Varying a minibinder against lactoylglutathione lyase

The target is bacterial lactoylglutathione lyase: MRILHTMLRVGDLDKSIDFYVNRLGMNLLRKKDYPHGKFTLAFVGYGSEKENAAIELTYNWDKKSKDYELGDKFGHIAIGVKDIHLICQGLENNGCKVTTKPKMMKNSKTVLAFVEDPDGYKIELIERD

The starting minibinder: SYSEMREMMLEIFEMMKKLKKEAKEGKLTKEGLQEVLRAQIELANRLSGEEAEAVKREAEAVLKSGSGSKSEELKKANRLQNKLLNILQNQ

Here is the predicted structure of the unmutated complex.
Amino acid sequence: MRILHTMLRVGDLDKSIDFYVNRLGMNLLRKKDYPHGKFTLAFVGYGSEKENAAIELTYNWDKKSKDYELGDKFGHIAIGVKDIHLICQGLENNGCKVTTKPKMMKNSKTVLAFVEDPDGYKIELIERD
Amino acid sequence: SYSEMREMMLEIFEMMKKLKKEAKEGKLTKEGLQEVLRAQIELANRLSGEEAEAVKREAEAVLKSGSGSKSEELKKANRLQNKLLNILQNQ
Repeated sequence: MRILHTMLRVGDLDKSIDFYVNRLGMNLLRKKDYPHGKFTLAFVGYGSEKENAAIELTYNWDKKSKDYELGDKFGHIAIGVKDIHLICQGLENNGCKVTTKPKMMKNSKTVLAFVEDPDGYKIELIERD
Repeated sequence: SYSEMREMMLEIFEMMKKLKKEAKEGKLTKEGLQEVLRAQIELANRLSGEEAEAVKREAEAVLKSGSGSKSEELKKANRLQNKLLNILQNQ
């Protein structure tokens, strides 16, 4: 058994694809319009869906980000990155919200940061070799 | 070395930050855009692979054309910055 994907409802699909693909270096794996249901699905990830979990971006054509409530029970998705300071500077230069700047955890060599995607979903970045 | 390429990337970030501020103030210049595009070509020359070659070609095309609006050239420079960062993360 394995996680196939995590689904996120998004208000602007192009902004979300740009965030995960161009800001965080994912690939656009597949995208399909469903006109009868008035929605689009896009899948993003770092590798083949056969072996790797993906993020499923669900865009309902009649909804914006403000039409969804984020809530407080779901925490975050974590992404391993090579150079967390460079990634966070790139995100800030593109107007993305870095909510926790890169910092070393107490009693740990782990460096982490937190950022928000275009809909306010929390993304944890963890520096890894 | 990665350390040298990292420093070049940081310099590109500072150039782009300045240009975006100048654009908000109505002070964006072709000279500033050309400077960042040349810095991006220099970094791309030190990177490997087809993605780096594509960045170099796109930046060179913008420099040679000279005919695009400053706003459109800034958008292209921003996309090239992000591509360079992603290539560097994978080196």

All structures and effects on binding described here were computed, not measured in an experiment.

The first step, L88W/Q89R, changed neighbours on the binder's fourth helix. L88 had only grazed target K82 and L86, while Q89 hydrogen-bonded to the backbone of target K82 and D83 and leaned on I87. Predicted binding was reduced, and the starting design remained the current lead. The variant could not be placed reliably, so contacts offered no explanation.

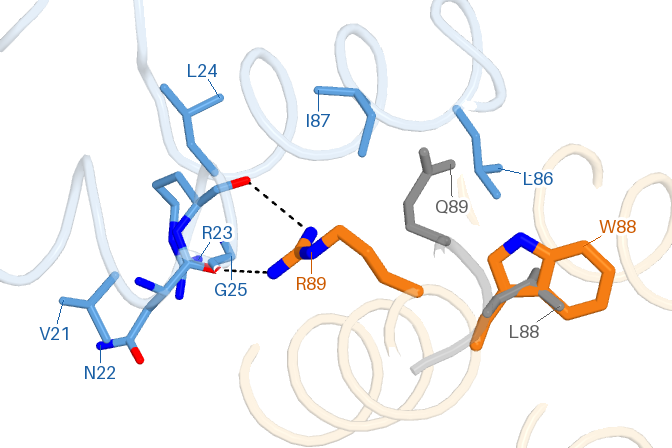
L88W/Q89R near target L86 and I87, with old side chains in gray, new ones in orange and target residues in blue. The close-ups each come from a single predicted structure, whose polar contacts are dashed; the text follows the consensus of the predictions, so the two can differ.

F13R/L88I again changed the peripheral L88, along with F13 on the first helix, whose ring lay against target L86, Q89, G90 and N93. By the model, this design was far less likely to bind, and it was dropped. No dependable pose emerged, but a charged arginine was probably a poor substitute for a ring covering a helix surface.

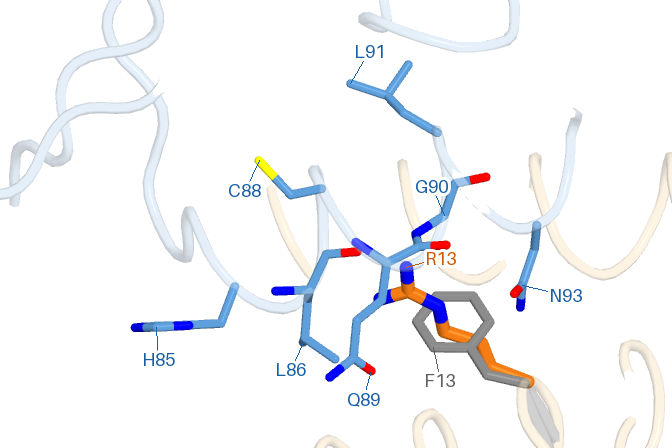
F13R laid onto the earlier design's pose, beside target L86, Q89, G90 and N93.

F13Y/N82E added a hydroxyl to that ring and replaced a fourth-helix asparagine that hydrogen-bonded to target N94. Predicted binding was essentially unchanged, so the current lead stayed. Y13 covered target Q89, G90 and N93 but lost L86 and the backbone bond to N93, while E82 formed a salt bridge with target R23. Gains and losses may have cancelled.

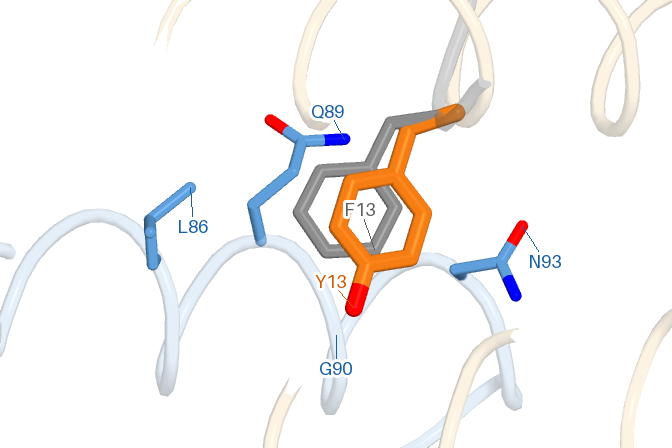
F13Y with target L86, Q89, G90 and N93.

N82I/L85R changed the same asparagine together with binder L85, which rested on target L86 and I87. The modelled interaction got weaker, and neither change was kept. I82 touched target N22 and R23, and R85 bonded to the R23 backbone, keeping I87 but leaving L86. Putting a charge on a hydrophobic patch was a plausible cost.

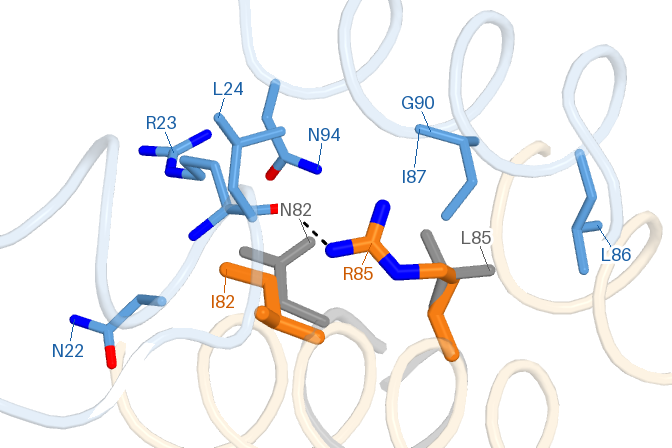
N82I/L85R among target N22, R23, L86, I87 and N94.

Next came L10M/N82L. On the first helix, L10 had touched target L86, while N82 had its bond to target N94. The design was about as likely to bind as before, by the model, and was not adopted. M10 reached target Q89 as well as L86, L82 rested against target N94, and binder K20 picked up a bond to N94, perhaps making up for the one removed.

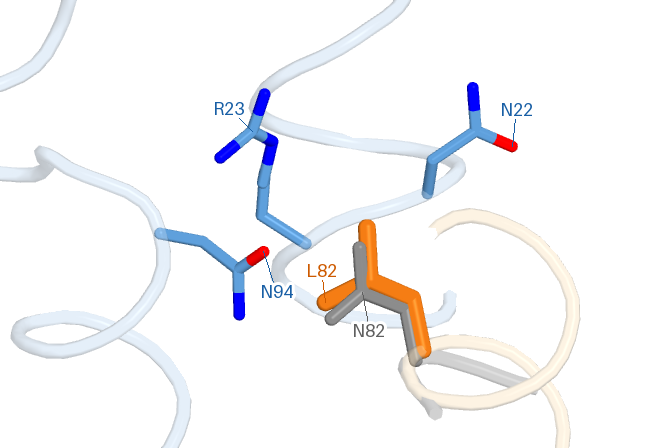
N82L beside target N22, R23 and N94.

Q81K was a single change on the fourth helix, where the glutamine had only brushed target N93 and N94. Predicted binding improved, making this the current lead. K81 hydrogen-bonded to both asparagines and lay along N93, and binder K20 gained a further bond to N93. Lysine's length probably let its amino group reach amide oxygens that glutamine had not engaged.

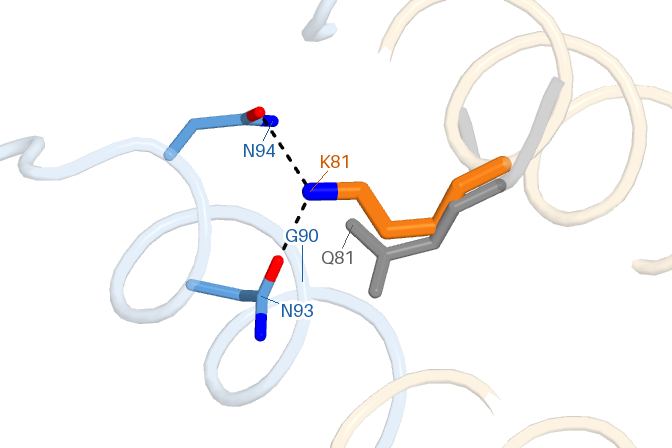
Q81K with target G90, N93 and N94.

K81L/N86I then replaced that lysine, with its bonds to target N93 and N94, and binder N86, which now sat against target G25. The modelled interaction got stronger, and both changes were carried forward. L81 hardly reached N93, but I86 settled against target L24 and G25, and binder N78 gained a bond to N93. Nonpolar contact at position 86 may have outweighed the lost lysine bonds, though the pair was not separated.

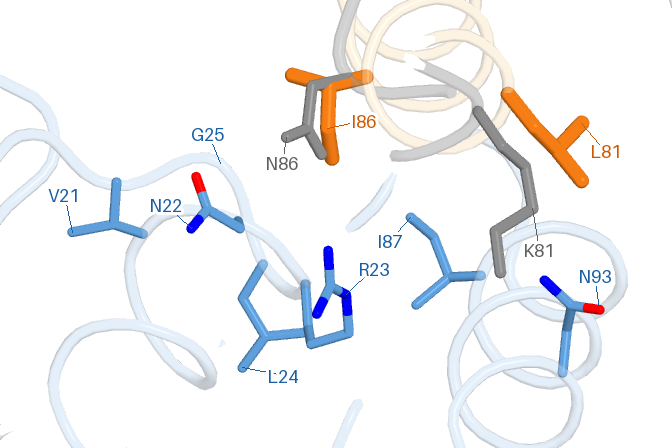
K81L/N86I with target L24, G25 and N93.

In R6V/L88M, the first-helix arginine had formed a salt bridge with target D83 and touched L86, whereas L88 made only glancing contact. Predicted binding fell sharply, and the current lead stood. V6 still touched target L86, but the salt bridge vanished, as did binder Y2's bond to D83. Since M88 stayed as peripheral as the leucine, leaving the target's aspartate without these partners was the likelier cause.

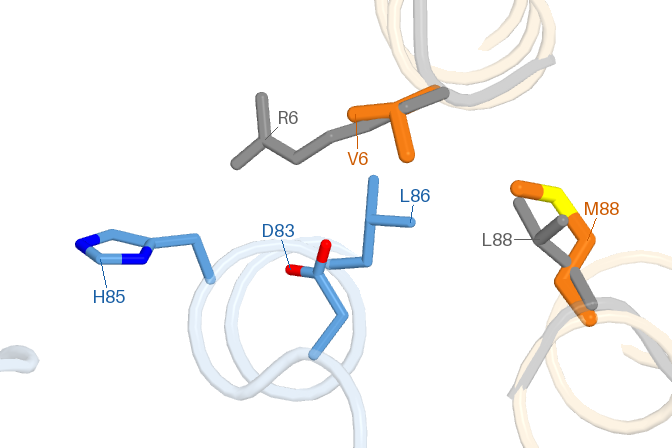
R6V/L88M near target D83, H85 and L86.

A59I/I86Q combined a third-helix position lacking any steady target contact with the isoleucine lying on target L24 and G25. The model made this variant much less likely to bind, and it was set aside. Q86 merely skimmed target N22, R23 and G25, and I59 remained off the interface. Lost packing at position 86 could account for this, although a bulkier residue at 59 might also have strained the binder's fold.

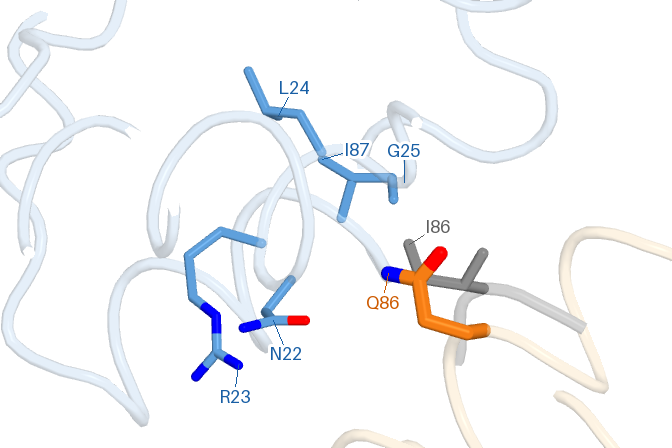
I86Q beside target N22, R23, L24 and G25.

Y2D/L81Y changed a first-helix tyrosine that lay against target K82 and hydrogen-bonded to D83, plus the leucine just within reach of target N93. The modelled interaction became much weaker, so the pair was discarded. Y81 met target G90 and N93, but binder F13 lost G90, and D2 kept only a faint contact with K82. Replacing a partner of D83 with another negative charge probably hurt.

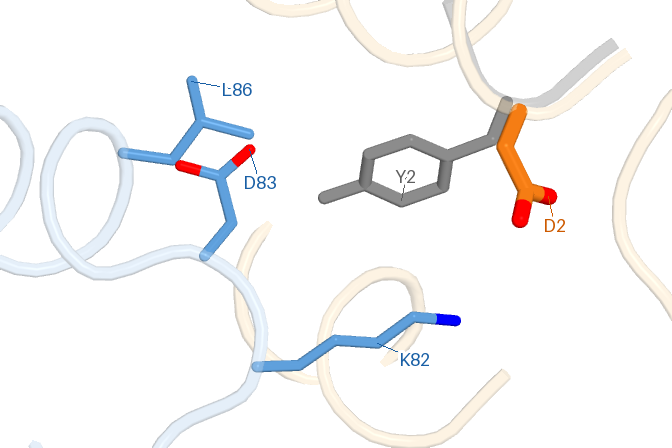
Y2D with target K82, D83 and L86.

K20W/Q91K followed. K20, on the first helix, had bonded to the backbone and side chain of target N93, and the binder's terminal Q91 made a backbone bond to target K82. Predicted binding was reduced, leaving the current lead in place. K91 preserved its bond, but W20 found no steady contact and binder N78 lost its bond to N93. That pointed to the thinner polar network around N93.

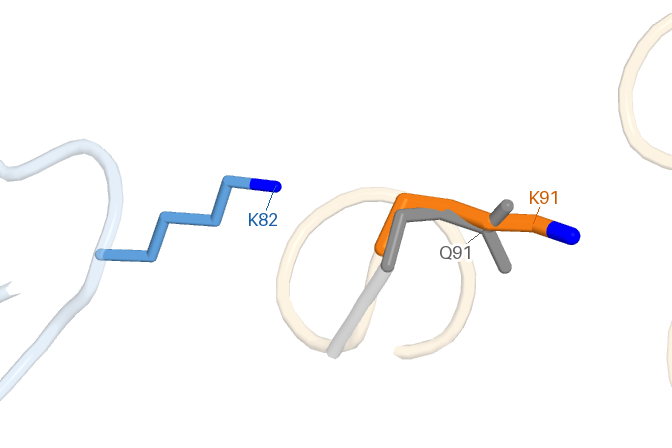
Q91K next to target K82.

I86N/Q89M restored the starting asparagine where isoleucine had touched target L24 and G25. It also replaced binder Q89, which bonded to the target's D83 backbone and contacted V81, K82 and I87. By the model, binding became far less likely, and the variant went no further. N86 bonded to the target's N22 backbone, while M89 touched D83, L86 and I87. Methionine cannot donate a side-chain hydrogen bond, a loss that may have compounded the reduced packing at 86.

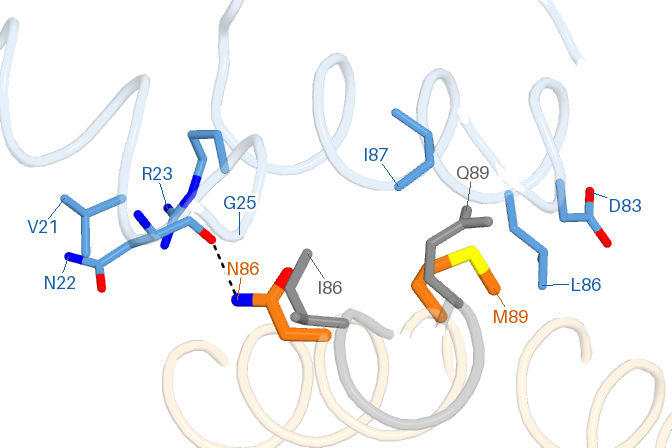
I86N/Q89M among target N22, G25, D83, L86 and I87.

I86F alone put an aromatic ring in place of the isoleucine on target L24 and G25. Predicted binding held about level, and the current lead kept I86. The ring spread across target N22, R23, L24, G25 and I87, and binder N82 gained a bond to the N22 backbone, while R6 lost its packing against target D83. The broader contact brought no clear benefit here.

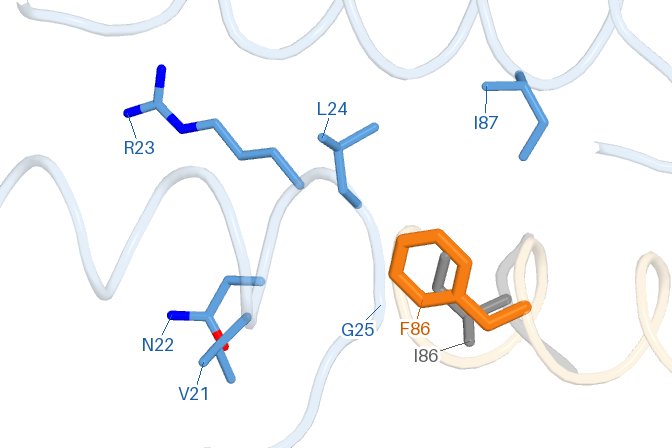
I86F with target N22, R23, L24, G25 and I87.

L81K/Q89N returned lysine to the position where leucine grazed target N93, and shortened the glutamine bonded to the target's D83 backbone. The modelled interaction strengthened, and this became the current lead. K81 again bonded to target N93 and N94, while N89 engaged the backbone of both K82 and D83. The shorter amide may have fitted that loop well, but lysine had helped on its own before, so the credit could not be divided.

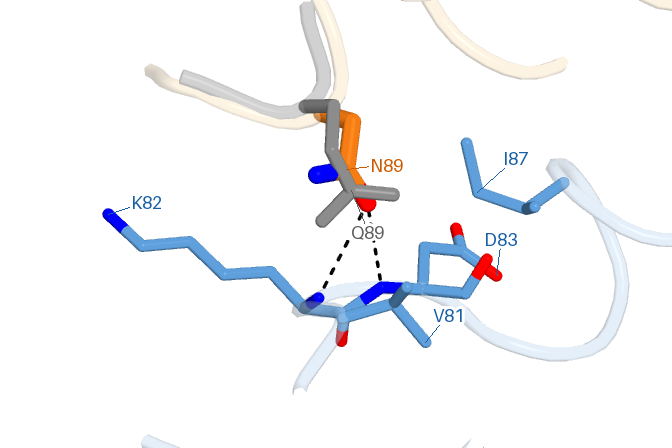
Q89N beside target V81, K82, D83 and I87.

L85M/N90A altered the fourth-helix leucine on target L86 and I87 and an asparagine that scarcely met target K82. This design was less likely to bind, by the model, and was not kept. M85 retained the leucine's partners and added target G90, A90 remained marginal, and binder R6 lost contact with target L86. Leucine's branched shape may fit better, but the contacts did not clearly explain the result.

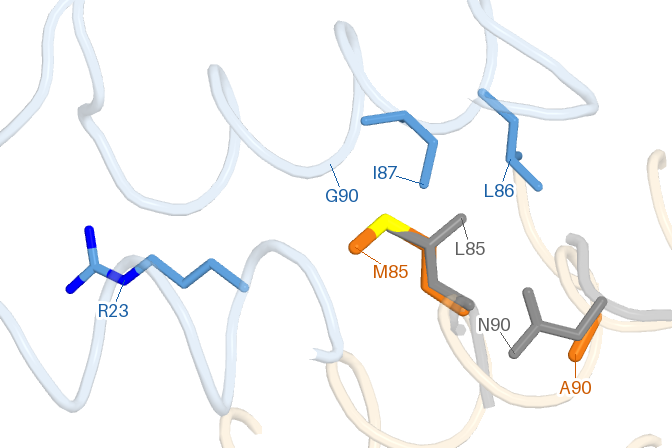
L85M/N90A near target L86, I87 and G90.

K81F/N89M put hydrophobic side chains where the binder had hydrogen-bonded to target N93 and N94 and to the backbone of K82 and D83. Predicted binding was greatly reduced, and the current lead was retained. F81 leaned on N93, and M89 on target D83 and L86, without any of those bonds. Since an earlier lead had managed with leucine at 81, suspicion fell more on M89, which had now featured in two steep declines.

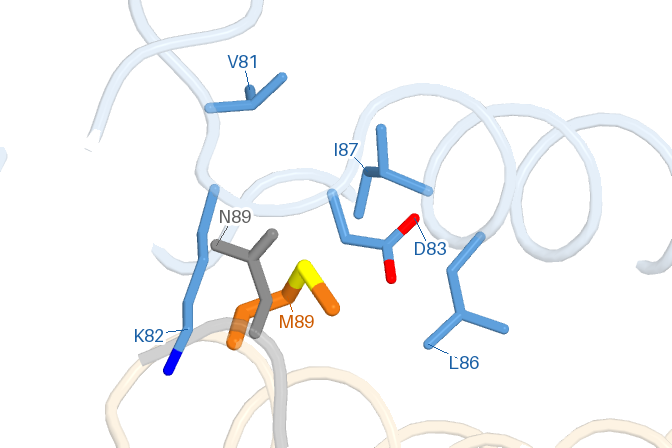
N89M with target K82, D83, L86 and I87.

E42K/I86F reversed a charge on the second helix, where E42 had no steady target contact, and revisited the isoleucine on target L24 and G25. Predicted binding improved, and both changes entered the current lead. F86 again spanned target N22 through G25 and I87, and binder N82 bonded to the N22 backbone. K42 stayed off the interface. Because I86F alone had been neutral, the gain might reflect the altered charge, the ring's new setting alongside K81 and N89, or both.

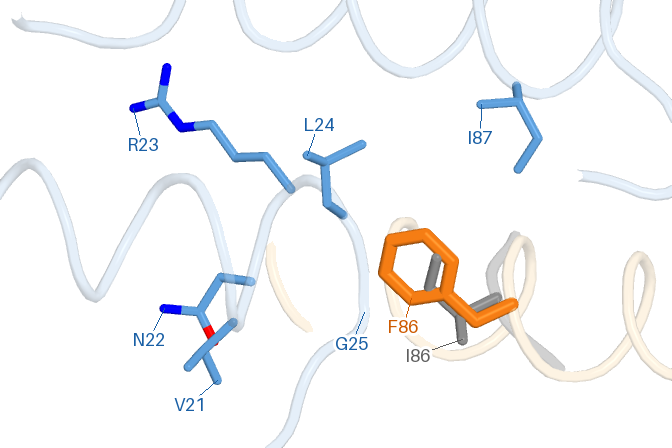
I86F against target N22 through G25 and I87.

M9K/F13Q made two first-helix positions polar. M9 had touched target L86, and F13 had covered L86, Q89, G90 and N93. The modelled interaction was far weaker, and the changes were dropped. There was no trustworthy pose to inspect, but the result echoed the step containing F13R and suggested that this face of the helix needed its hydrophobic side chains.

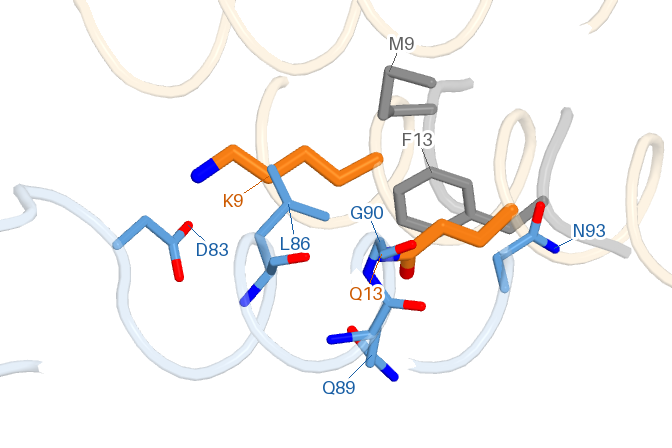
M9K/F13Q laid onto the earlier design's pose, near target L86, Q89, G90 and N93.

The best design overall carried E42K/Q81K/N86F/Q89N and was, by the model, far more likely to bind than the start: SYSEMREMMLEIFEMMKKLKKEAKEGKLTKEGLQEVLRAQIKLANRLSGEEAEAVKREAEAVLKSGSGSKSEELKKANRLKNKLLFILNNQ

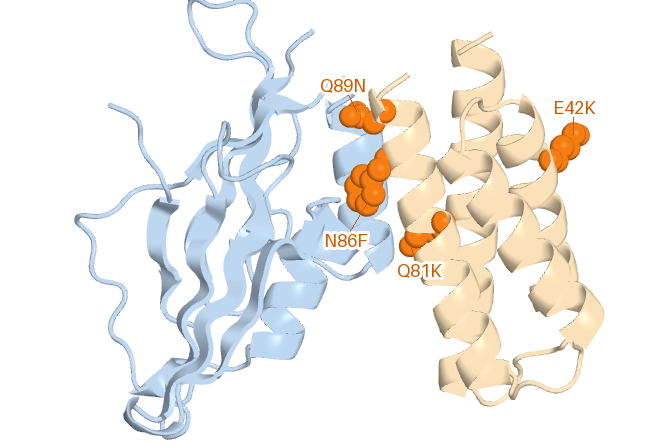
The whole final complex, with the target in pale blue, the binder in pale orange and side chains that differ from the start as orange spheres.

For this target, the predictions favored a hydrophobic centre ringed by polar contacts, supplied by the binder's first and fourth helices. In the centre, binder M9, L10, F13 and L85 gathered around target L86 and its helix, with an aromatic ring preferred at 13 and leucine at 85. Binder position 86 did best with isoleucine or phenylalanine against target L24 and G25, while position 82 appeared more tolerant.

Around that centre, the predictions favored hydrogen-bond donors: binder Y2 and R6 for target D83, an amide at 89 for the backbone of target K82 and D83, and lysines at 20 and 81 near target N93 and N94. They disfavored charged residues in the centre, methionine at 89 and removing the partners of target D83, although these warnings came from paired changes.